# Two helices on a DUF2203 family protein: a walk along the interface

Our target today is a DUF2203 family protein from bacteria, and our binder is a 76-residue minibinder.

Target sequence: MAEYKTKRIFTYEEALEALPQVQKITTEAIQEISVLAAQIFALRDEDQKKRYEKQQAVIVNNWVQTLEQMGCEVKGLWLVDFDNGEGYYCWQYPESNLEYFHGYTEGFAGRSKLF
Starting binder sequence: SEFERLVRRAQPILNKAFRAALRRVRRAQADGDDADDPLEALGAQISIYAAWQANPAAFDDRILDFFERRVSRLEQ

Folding the sequences together gives this model.
Amino acid sequence: MAEYKTKRIFTYEEALEALPQVQKITTEAIQEISVLAAQIFALRDEDQKKRYEKQQAVIVNNWVQTLEQMGCEVKGLWLVDFDNGEGYYCWQYPESNLEYFHGYTEGFAGRSKLF
Amino acid sequence: SEFERLVRRAQPILNKAFRAALRRVRRAQADGDDADDPLEALGAQISIYAAWQANPAAFDDRILDFFERRVSRLEQ
């Protein structure tokens, strides 16, 4: 069965405990993307630009897979949800805290502050 | 500000485009197919989004048209 795919329900405390690692993994991916973005900006060769853009896509795909293996869901670039059984605690880079929540059907745009 | 409103309007489009592009990459990988075209589509979106997120003030008033064209391309 699909044991390679992790599904997890987080308490708020568990999501808070996971958040520093989520932030670190995300910051590292953003840094890698930024290095490639500088190289793409300097290029005139369209084939080489596409190769670097593919490398950026691989970095992001790996970022998503890493977060999913931690039990998180990724709903957009640099946007990470923690399923709590009733909806999602919602974090987006570069937010320093876990302050938002939205229902399963409301999405990121419908999120509101917990506190 | 006008740019903040564009950012708020653009975010749902970018999230939708991101999920669509990622789904294509994963479908190709799951089927054992070549993922080069899906990876190129995802990479083009990431490159634009990264540039916009790093310096949104540098983008002109046509940023919404630019995003809408890119989202339309990614959904083809």

Everything I show you, the structures and the verdicts on binding alike, comes out of a computer prediction; nothing here has been measured at the bench.

## The middle of helix 2

Step 1 makes three mutations to the starting design, our first incumbent: L42G/I46M/Q53E, all on the binder's helix 2. Predicted binding is much weaker, so the starting design remains the incumbent. Before the change, Leu42 rests against the target's Ala57, and Ile46 sits among Ile33, Gln56, Ala57 and Val60. Gln53 only grazes Trp78 and Tyr93. Afterwards the model can't place the binder reliably, so there are no new contacts to read. Glycine has no side chain to offer Ala57, which may contribute, but the three mutations aren't separated.

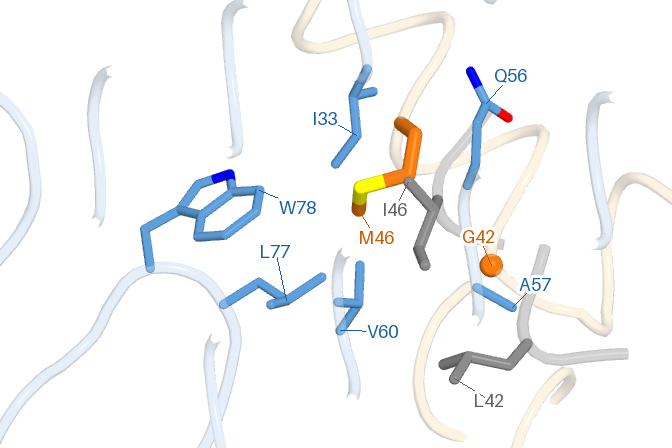
Close-up of L42G and I46M, with the old side chains in gray, the new ones in orange and target residues including Ile33, Ala57 and Val60 in blue. Here and below, any dashes link polar atoms that lie close in one sampled model; some don't hold up in repeat predictions, and the text doesn't count them.

## Position 18 on helix 1

Step 2 is a single mutation, F18N, on the binder's helix 1. It is predicted to destabilize the complex badly, and it is not kept. In the incumbent, Phe18 reaches five target residues: Val60, Val64, Val74, Gly76 and Leu77. Asn18 keeps only Leu77. Contacts elsewhere go too, including Gln11 against Phe108 and Leu39 against Val58. The likely reason is polarity: asparagine is a small polar side chain in a largely greasy site.

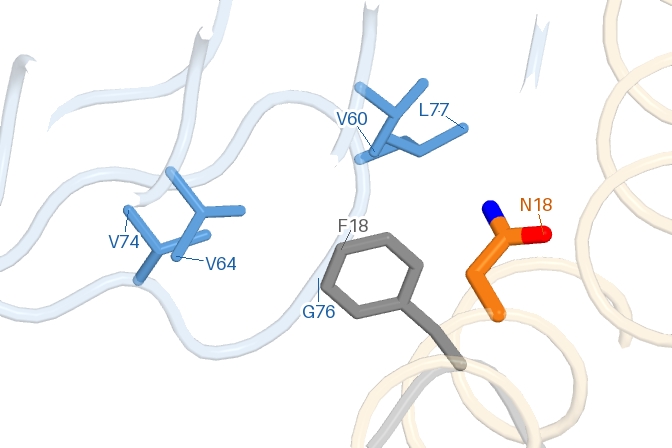
Close-up of F18N beside the target's Val60, Val64, Val74, Gly76 and Leu77.

Step 3 stays at the same position with F18Y, again tested on the starting design. The modelled interface deteriorates greatly, and Phe18 stays. This is a gentler swap on paper, since tyrosine keeps the aromatic ring and adds a hydroxyl. Tyr18 still meets Val60, Gly76 and Leu77, but it loses Val64 and Val74, and the binder's Gln11 and Leu39 lose contacts as well. A plausible reading is that the added polar group suits this valine-rich site poorly.

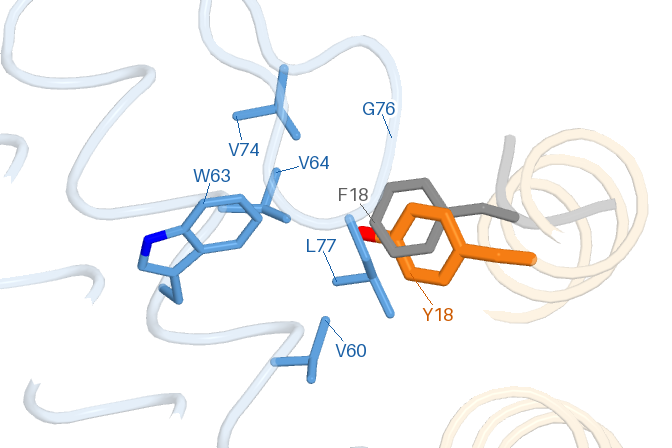
Close-up of F18Y beside target residues including Val60, Val64, Val74 and Leu77.

## The far part of helix 2, and position 15

Step 4 is A50L, further along the binder's helix 2. The complex is predicted to bind much more tightly, and the mutation is carried forward into a new incumbent. Ala50 only brushes the target's Ile33; Leu50 lightly touches Ile33, Ala37 and Gln56. Elsewhere, the binder's Arg26 gains a salt bridge with Glu3, while Ile46 gives up Ile33. A larger nonpolar side chain probably covers this surface better, though such light contacts don't fully explain so large a gain.

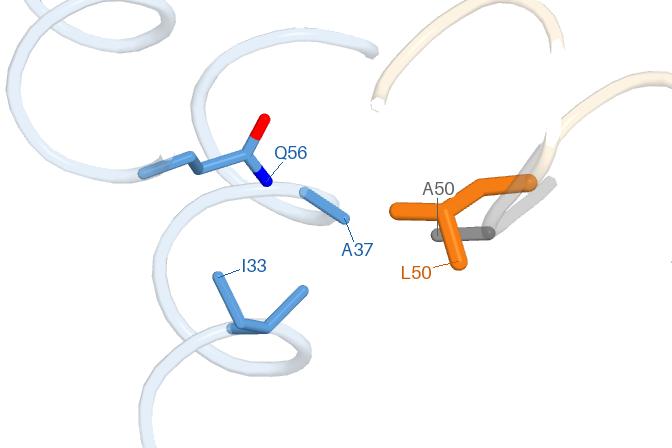
Close-up of A50L beside the target's Ile33, Ala37 and Gln56.

Step 5 puts N15D, on helix 1, into that new incumbent. Predicted binding is essentially unchanged, and the mutation is not adopted. Asn15 sits against the target's Gly76, and so does Asp15. Around it the contacts reshuffle: Glu40 gains a salt bridge with Lys50, Tyr49 a hydrogen bond to the backbone of Leu77, and Leu50 a contact with Leu77, while Gln11 lets go of Phe108. Asparagine and aspartate are close in size, which may be why the exchange costs so little.

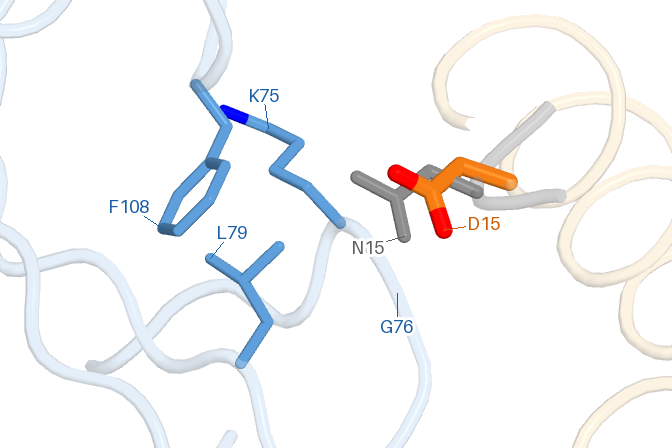
Close-up of N15D beside the target's Lys75, Gly76, Leu79 and Phe108.

## The polar rim

Step 6 combines Q29S/D36L/G43Q, one mutation on helix 1 and two on helix 2. Predicted binding is weaker, and the incumbent holds. Asp36 starts with a salt bridge to the target's Lys54; Leu36 merely grazes that lysine. Ser29 loses Gln29's light touch on Asn61, whereas Gln43 gains a real contact with Glu53. Arg26 also drops its salt bridge with Glu3. Leucine has no charge to pair with a lysine, a reasonable suspect, but the three mutations arrive together.

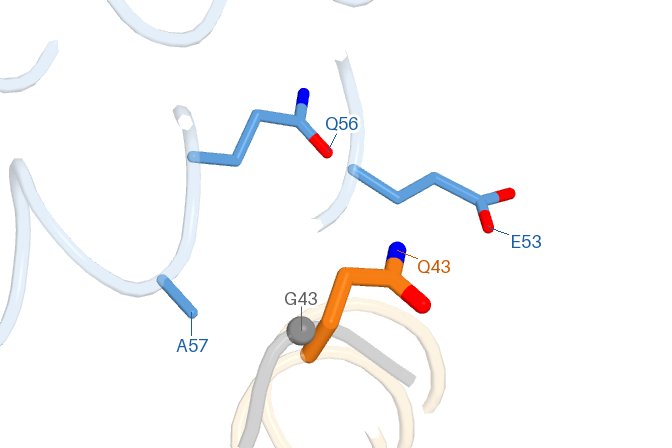
Close-up of G43Q beside the target's Glu53, Gln56 and Ala57.

Step 7 is another triple, Q11R/R26Q/Y49T. The modelled interface improves, and all three mutations go into a new incumbent. Arg11 still lies against the target's Phe108, as Gln11 did, and Thr49 still reaches Leu77, as Tyr49 did. The bigger change is at position 26. Arg26 has salt bridges with Glu3 and Glu68 but also sits near the like-charged Lys5; Gln26 has one hydrogen bond, to Glu68. Nearby, Gln29 picks up hydrogen bonds to Asn61 and Gln65. Relief from the repulsion by Lys5 may help, but so far nothing divides the credit.

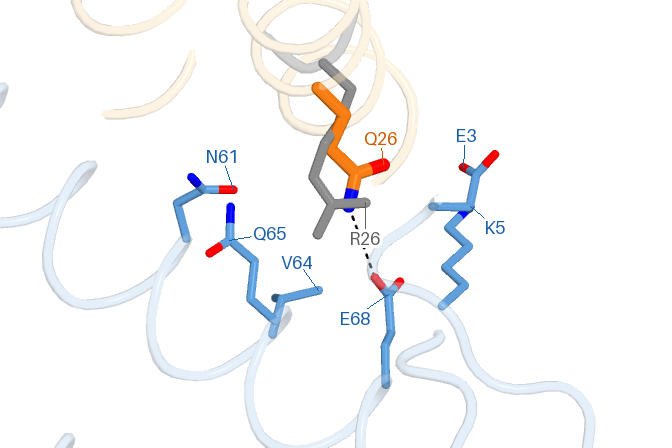
Close-up of R26Q beside target residues including Glu3, Lys5, Asn61 and Glu68.

Step 8 takes one piece of that back: R11Q, returning position 11 to glutamine. Predicted binding is about the same, and arginine stays in the incumbent. Either side chain lies against the target's Phe108, and the only other shift is Leu39 regaining Lys54. Both residues are long and polar, which may be why they are interchangeable. So Q11R probably contributes little to the previous gain, leaving R26Q and Y49T unseparated.

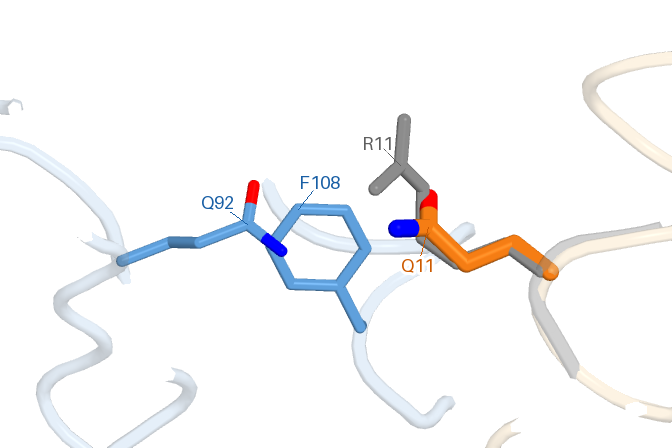
Close-up of R11Q beside the target's Gln92 and Phe108.

## Across both helices

Step 9 brings N15H/F18M/G43L. Predicted binding is far weaker, and none of the three is kept. In the incumbent, Asn15 meets the target's Gly76, Phe18 meets Val60, Gly76 and Leu77, and Gly43 just skims Glu53 and Ala57. With the mutations, the model offers no trustworthy placement. Methionine is nonpolar but lacks phenylalanine's aromatic ring, which could matter at position 18; histidine and leucine changed at the same time, so that remains a guess.

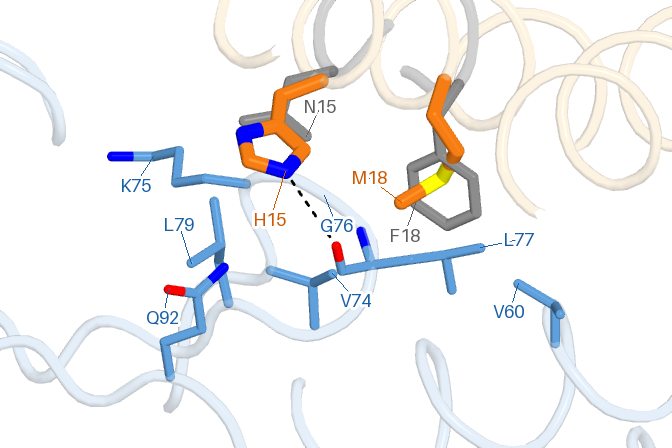
Close-up of N15H and F18M beside target residues including Val60, Gly76 and Leu77.

Step 10 is V25N/L39Y/I46R. It is predicted to destabilize the complex severely, and the incumbent stands. Val25 only brushes the target's Asn61, but Leu39 lies on Ala57 and Val58, and Ile46 on Ala57 and Val60. Once more the model cannot settle on a dependable arrangement. The most suspicious member is I46R, which brings a positive charge to a nonpolar patch, although this step cannot prove it.

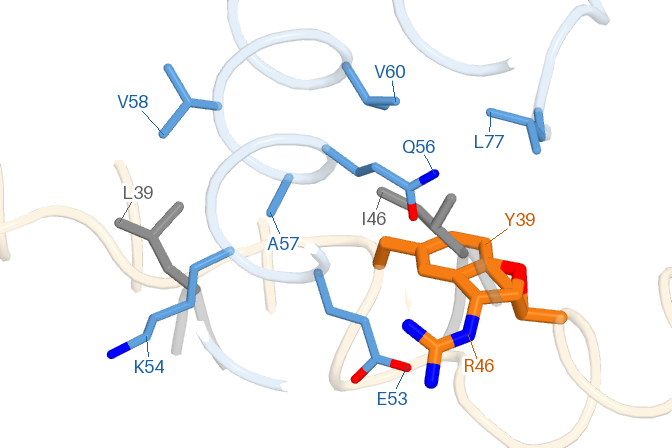
Close-up of L39Y and I46R, laid onto the earlier design's pose, beside target residues including Ala57, Val58 and Val60.

Step 11 keeps to helix 2 with D36T/L42V/I46L. The complex is predicted to bind more weakly, and the incumbent is retained. Asp36's salt bridge with the target's Lys54 gives way to a glancing touch from Thr36. Val42 still covers Ala57, and Leu46 reaches Gln56, Val60 and Leu77. Since the greasy contacts largely survive, the lost charge pairing is the likelier cause, though the step doesn't isolate it.

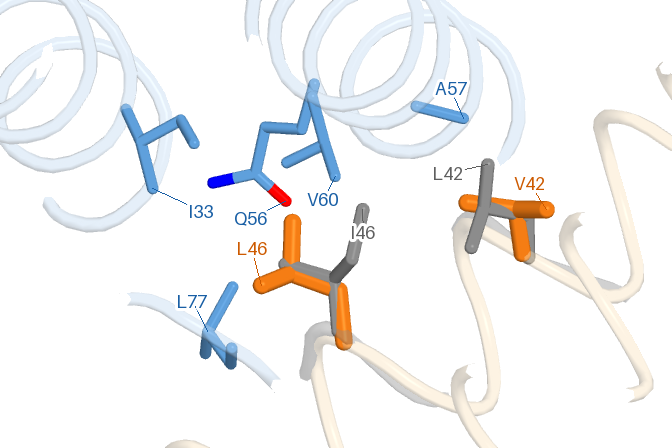
Close-up of L42V and I46L beside target residues including Gln56, Ala57, Val60 and Leu77.

Step 12 is R19Y/Q26L/L39M. The modelled interface deteriorates sharply, and nothing is carried forward. Arg19 begins with a hydrogen bond to the backbone of the target's Lys75, and Gln26 with one to Glu68. Tyr19 only grazes Val74 and Lys75, and Leu26 only Asn61. Met39 keeps Leu39's contacts with Ala57 and Val58. The loss of polar partners on helix 1 is the plausible culprit, with no way to say which matters more.

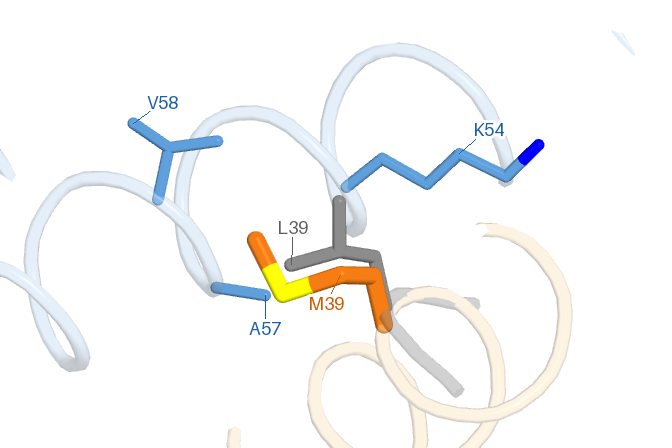
Close-up of L39M beside the target's Lys54, Ala57 and Val58.

Step 13 joins N15D/A41T/Q45W. Predicted binding is roughly unchanged, and the incumbent remains as it was. Asp15 now touches the target's Lys75, Gly76, Leu77 and Leu79 only lightly, where Asn15 has a firmer contact with Gly76. Positions 41 and 45 have no steady target contact before or after, which probably explains why even a tryptophan there makes little difference.

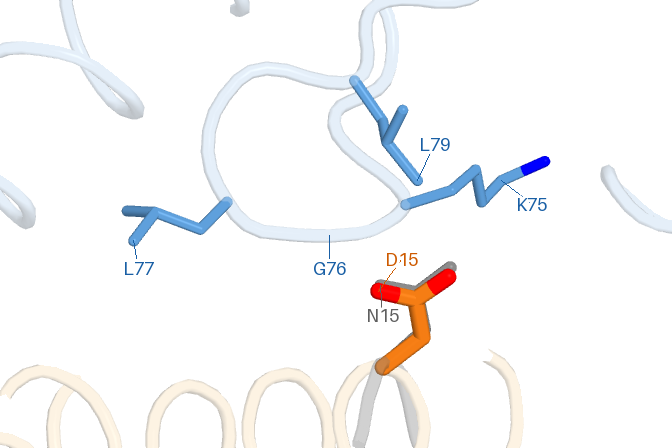
Close-up of N15D beside the target's Lys75, Gly76, Leu77 and Leu79.

## Position 22 and its partners on helix 2

Step 14 is L22M, on helix 1. Predicted binding shows no real change, and leucine stays. Leu22 lies against the target's Val64; Met22 does too, and adds Asn61. Both side chains are nonpolar and of similar bulk, so the site likely accepts either.

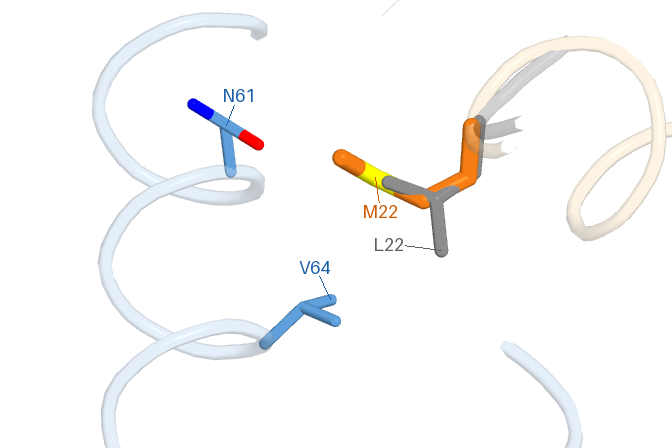
Close-up of L22M beside the target's Asn61 and Val64.

Step 15 repeats that mutation in company: L22M/D36R/L39E. Predicted binding is reduced, and the incumbent is kept. Met22 again does well, touching Val60, Asn61 and Val64 on the target. But Arg36 has no steady contact where Asp36 paired with Lys54, and Glu39 only skims the Ala57 and Val58 that Leu39 covers. The binder's Asp37 does pick up a salt bridge with Lys54. Because L22M alone is neutral, suspicion falls on the other two: one sets a positive charge near a lysine, the other a negative charge on a greasy spot.

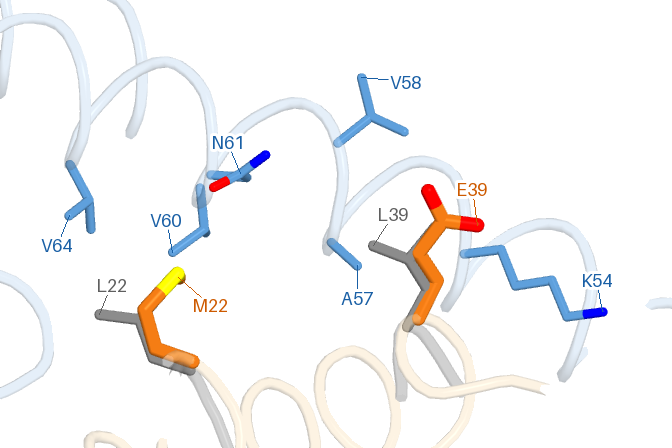
Close-up of L22M and L39E beside target residues including Ala57, Val58, Asn61 and Val64.

Step 16 is G43S, on helix 2. Predicted binding is about level, and glycine remains. Gly43 barely meets the target's Glu53 and Ala57, while Ser43 settles against Glu53. In exchange, Ser47 loses its hydrogen bond to Glu53. One contact gained for one lost may be why the balance hardly moves.

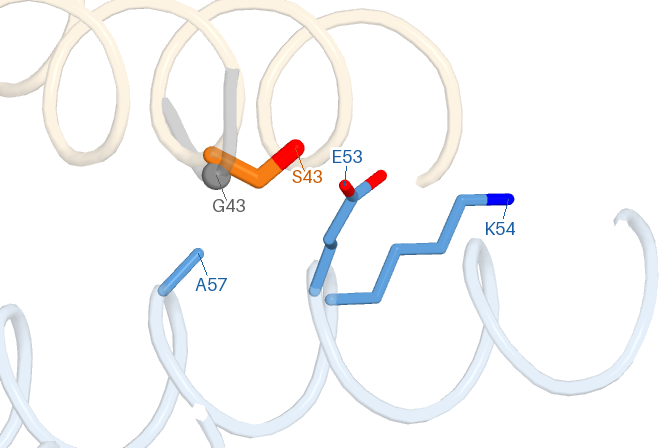
Close-up of G43S beside the target's Glu53, Lys54 and Ala57.

Step 17 combines D36V/A44E/L50F. The complex is predicted to be less stable, and the incumbent survives. Val36 loses the salt bridge with the target's Lys54. Glu44 lightly touches Glu53, just as Ala44 did, but now with a like charge. Phe50 moves from Leu77 to Ile33 and Ala37. The two charge effects are both plausible reasons, and the part played by phenylalanine stays open.

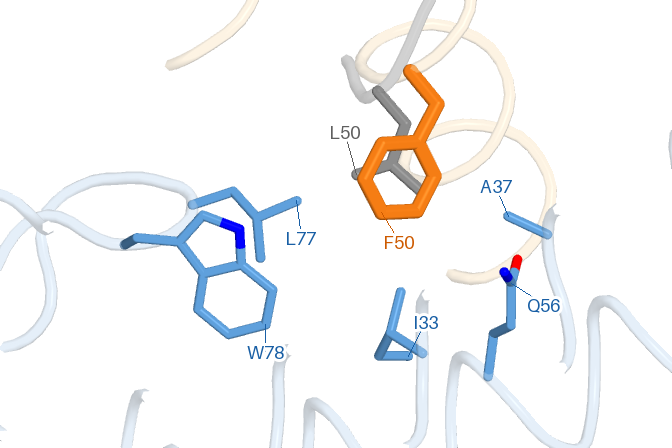
Close-up of L50F beside target residues including Ile33, Ala37 and Leu77.

Step 18 tests I46L by itself. Predicted binding is unchanged within the model's resolution, and isoleucine stays. Ile46 covers the target's Ala57 and Val60; Leu46 covers both and adds Gln56 and Leu77. These are nonpolar side chains of equal size, so their equivalence is no surprise. It also suggests that I46L is not what hurts D36T/L42V/I46L.

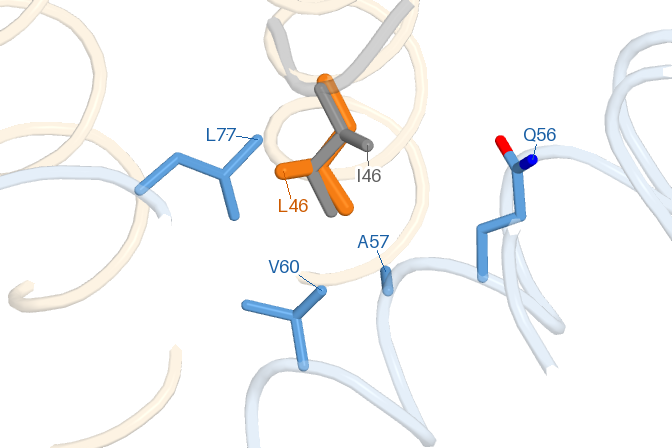
Close-up of I46L beside the target's Gln56, Ala57, Val60 and Leu77.

The best design overall is therefore the incumbent from step 7, carrying A50L and Q11R/R26Q/Y49T, with much stronger predicted binding than the starting design.

Final binder sequence: SEFERLVRRARPILNKAFRAALRRVQRAQADGDDADDPLEALGAQISITLAWQANPAAFDDRILDFFERRVSRLEQ

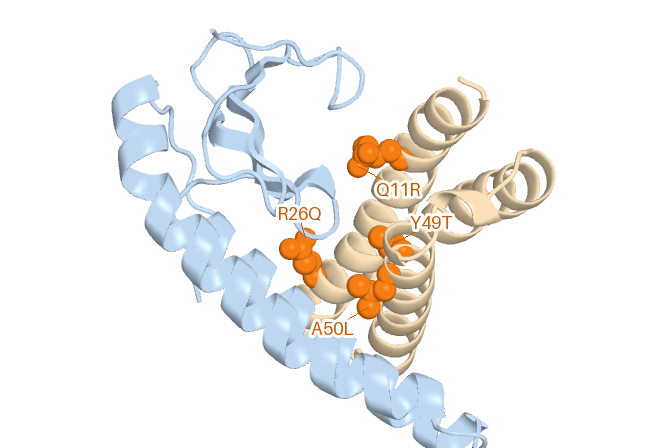
The whole final complex, with the target in pale blue, the binder in pale orange and the side chains that differ from the start as orange spheres.

## What this target wants from a binder

The predictions favor a greasy center held by a polar rim. On helix 1, position 18 matters most clearly: they favor phenylalanine against Val60, Gly76 and Leu77, and both single replacements, asparagine and tyrosine, cost a great deal. Position 22 accepts leucine or methionine beside Val64.

On helix 2, positions 39, 42 and 46 meet Ala57, Val58 and Val60, and nonpolar side chains fit that surface. Isoleucine and leucine are equivalent at 46. Charge at 39 or 46 appears only in losing combinations, so avoiding it is sensible rather than proven. At position 50, leucine is much better than alanine; phenylalanine is unresolved.

Around the edge, an acidic residue at 36 suits Lys54. Leucine, threonine, arginine and valine there all accompany weaker predicted binding, though always alongside other mutations. Arginine at 19 and glutamine at 26 offer hydrogen bonds to Lys75's backbone and to Glu68, and losing both together goes badly. A positive charge at 26, near Lys5, may be worth avoiding.

Other places are forgiving. Position 11 takes glutamine or arginine against Phe108, position 15 takes asparagine or aspartate near Gly76, and position 43 takes glycine or serine near Glu53. Changes there are predicted to matter little, so effort is better spent on the greasy center and its charged neighbors.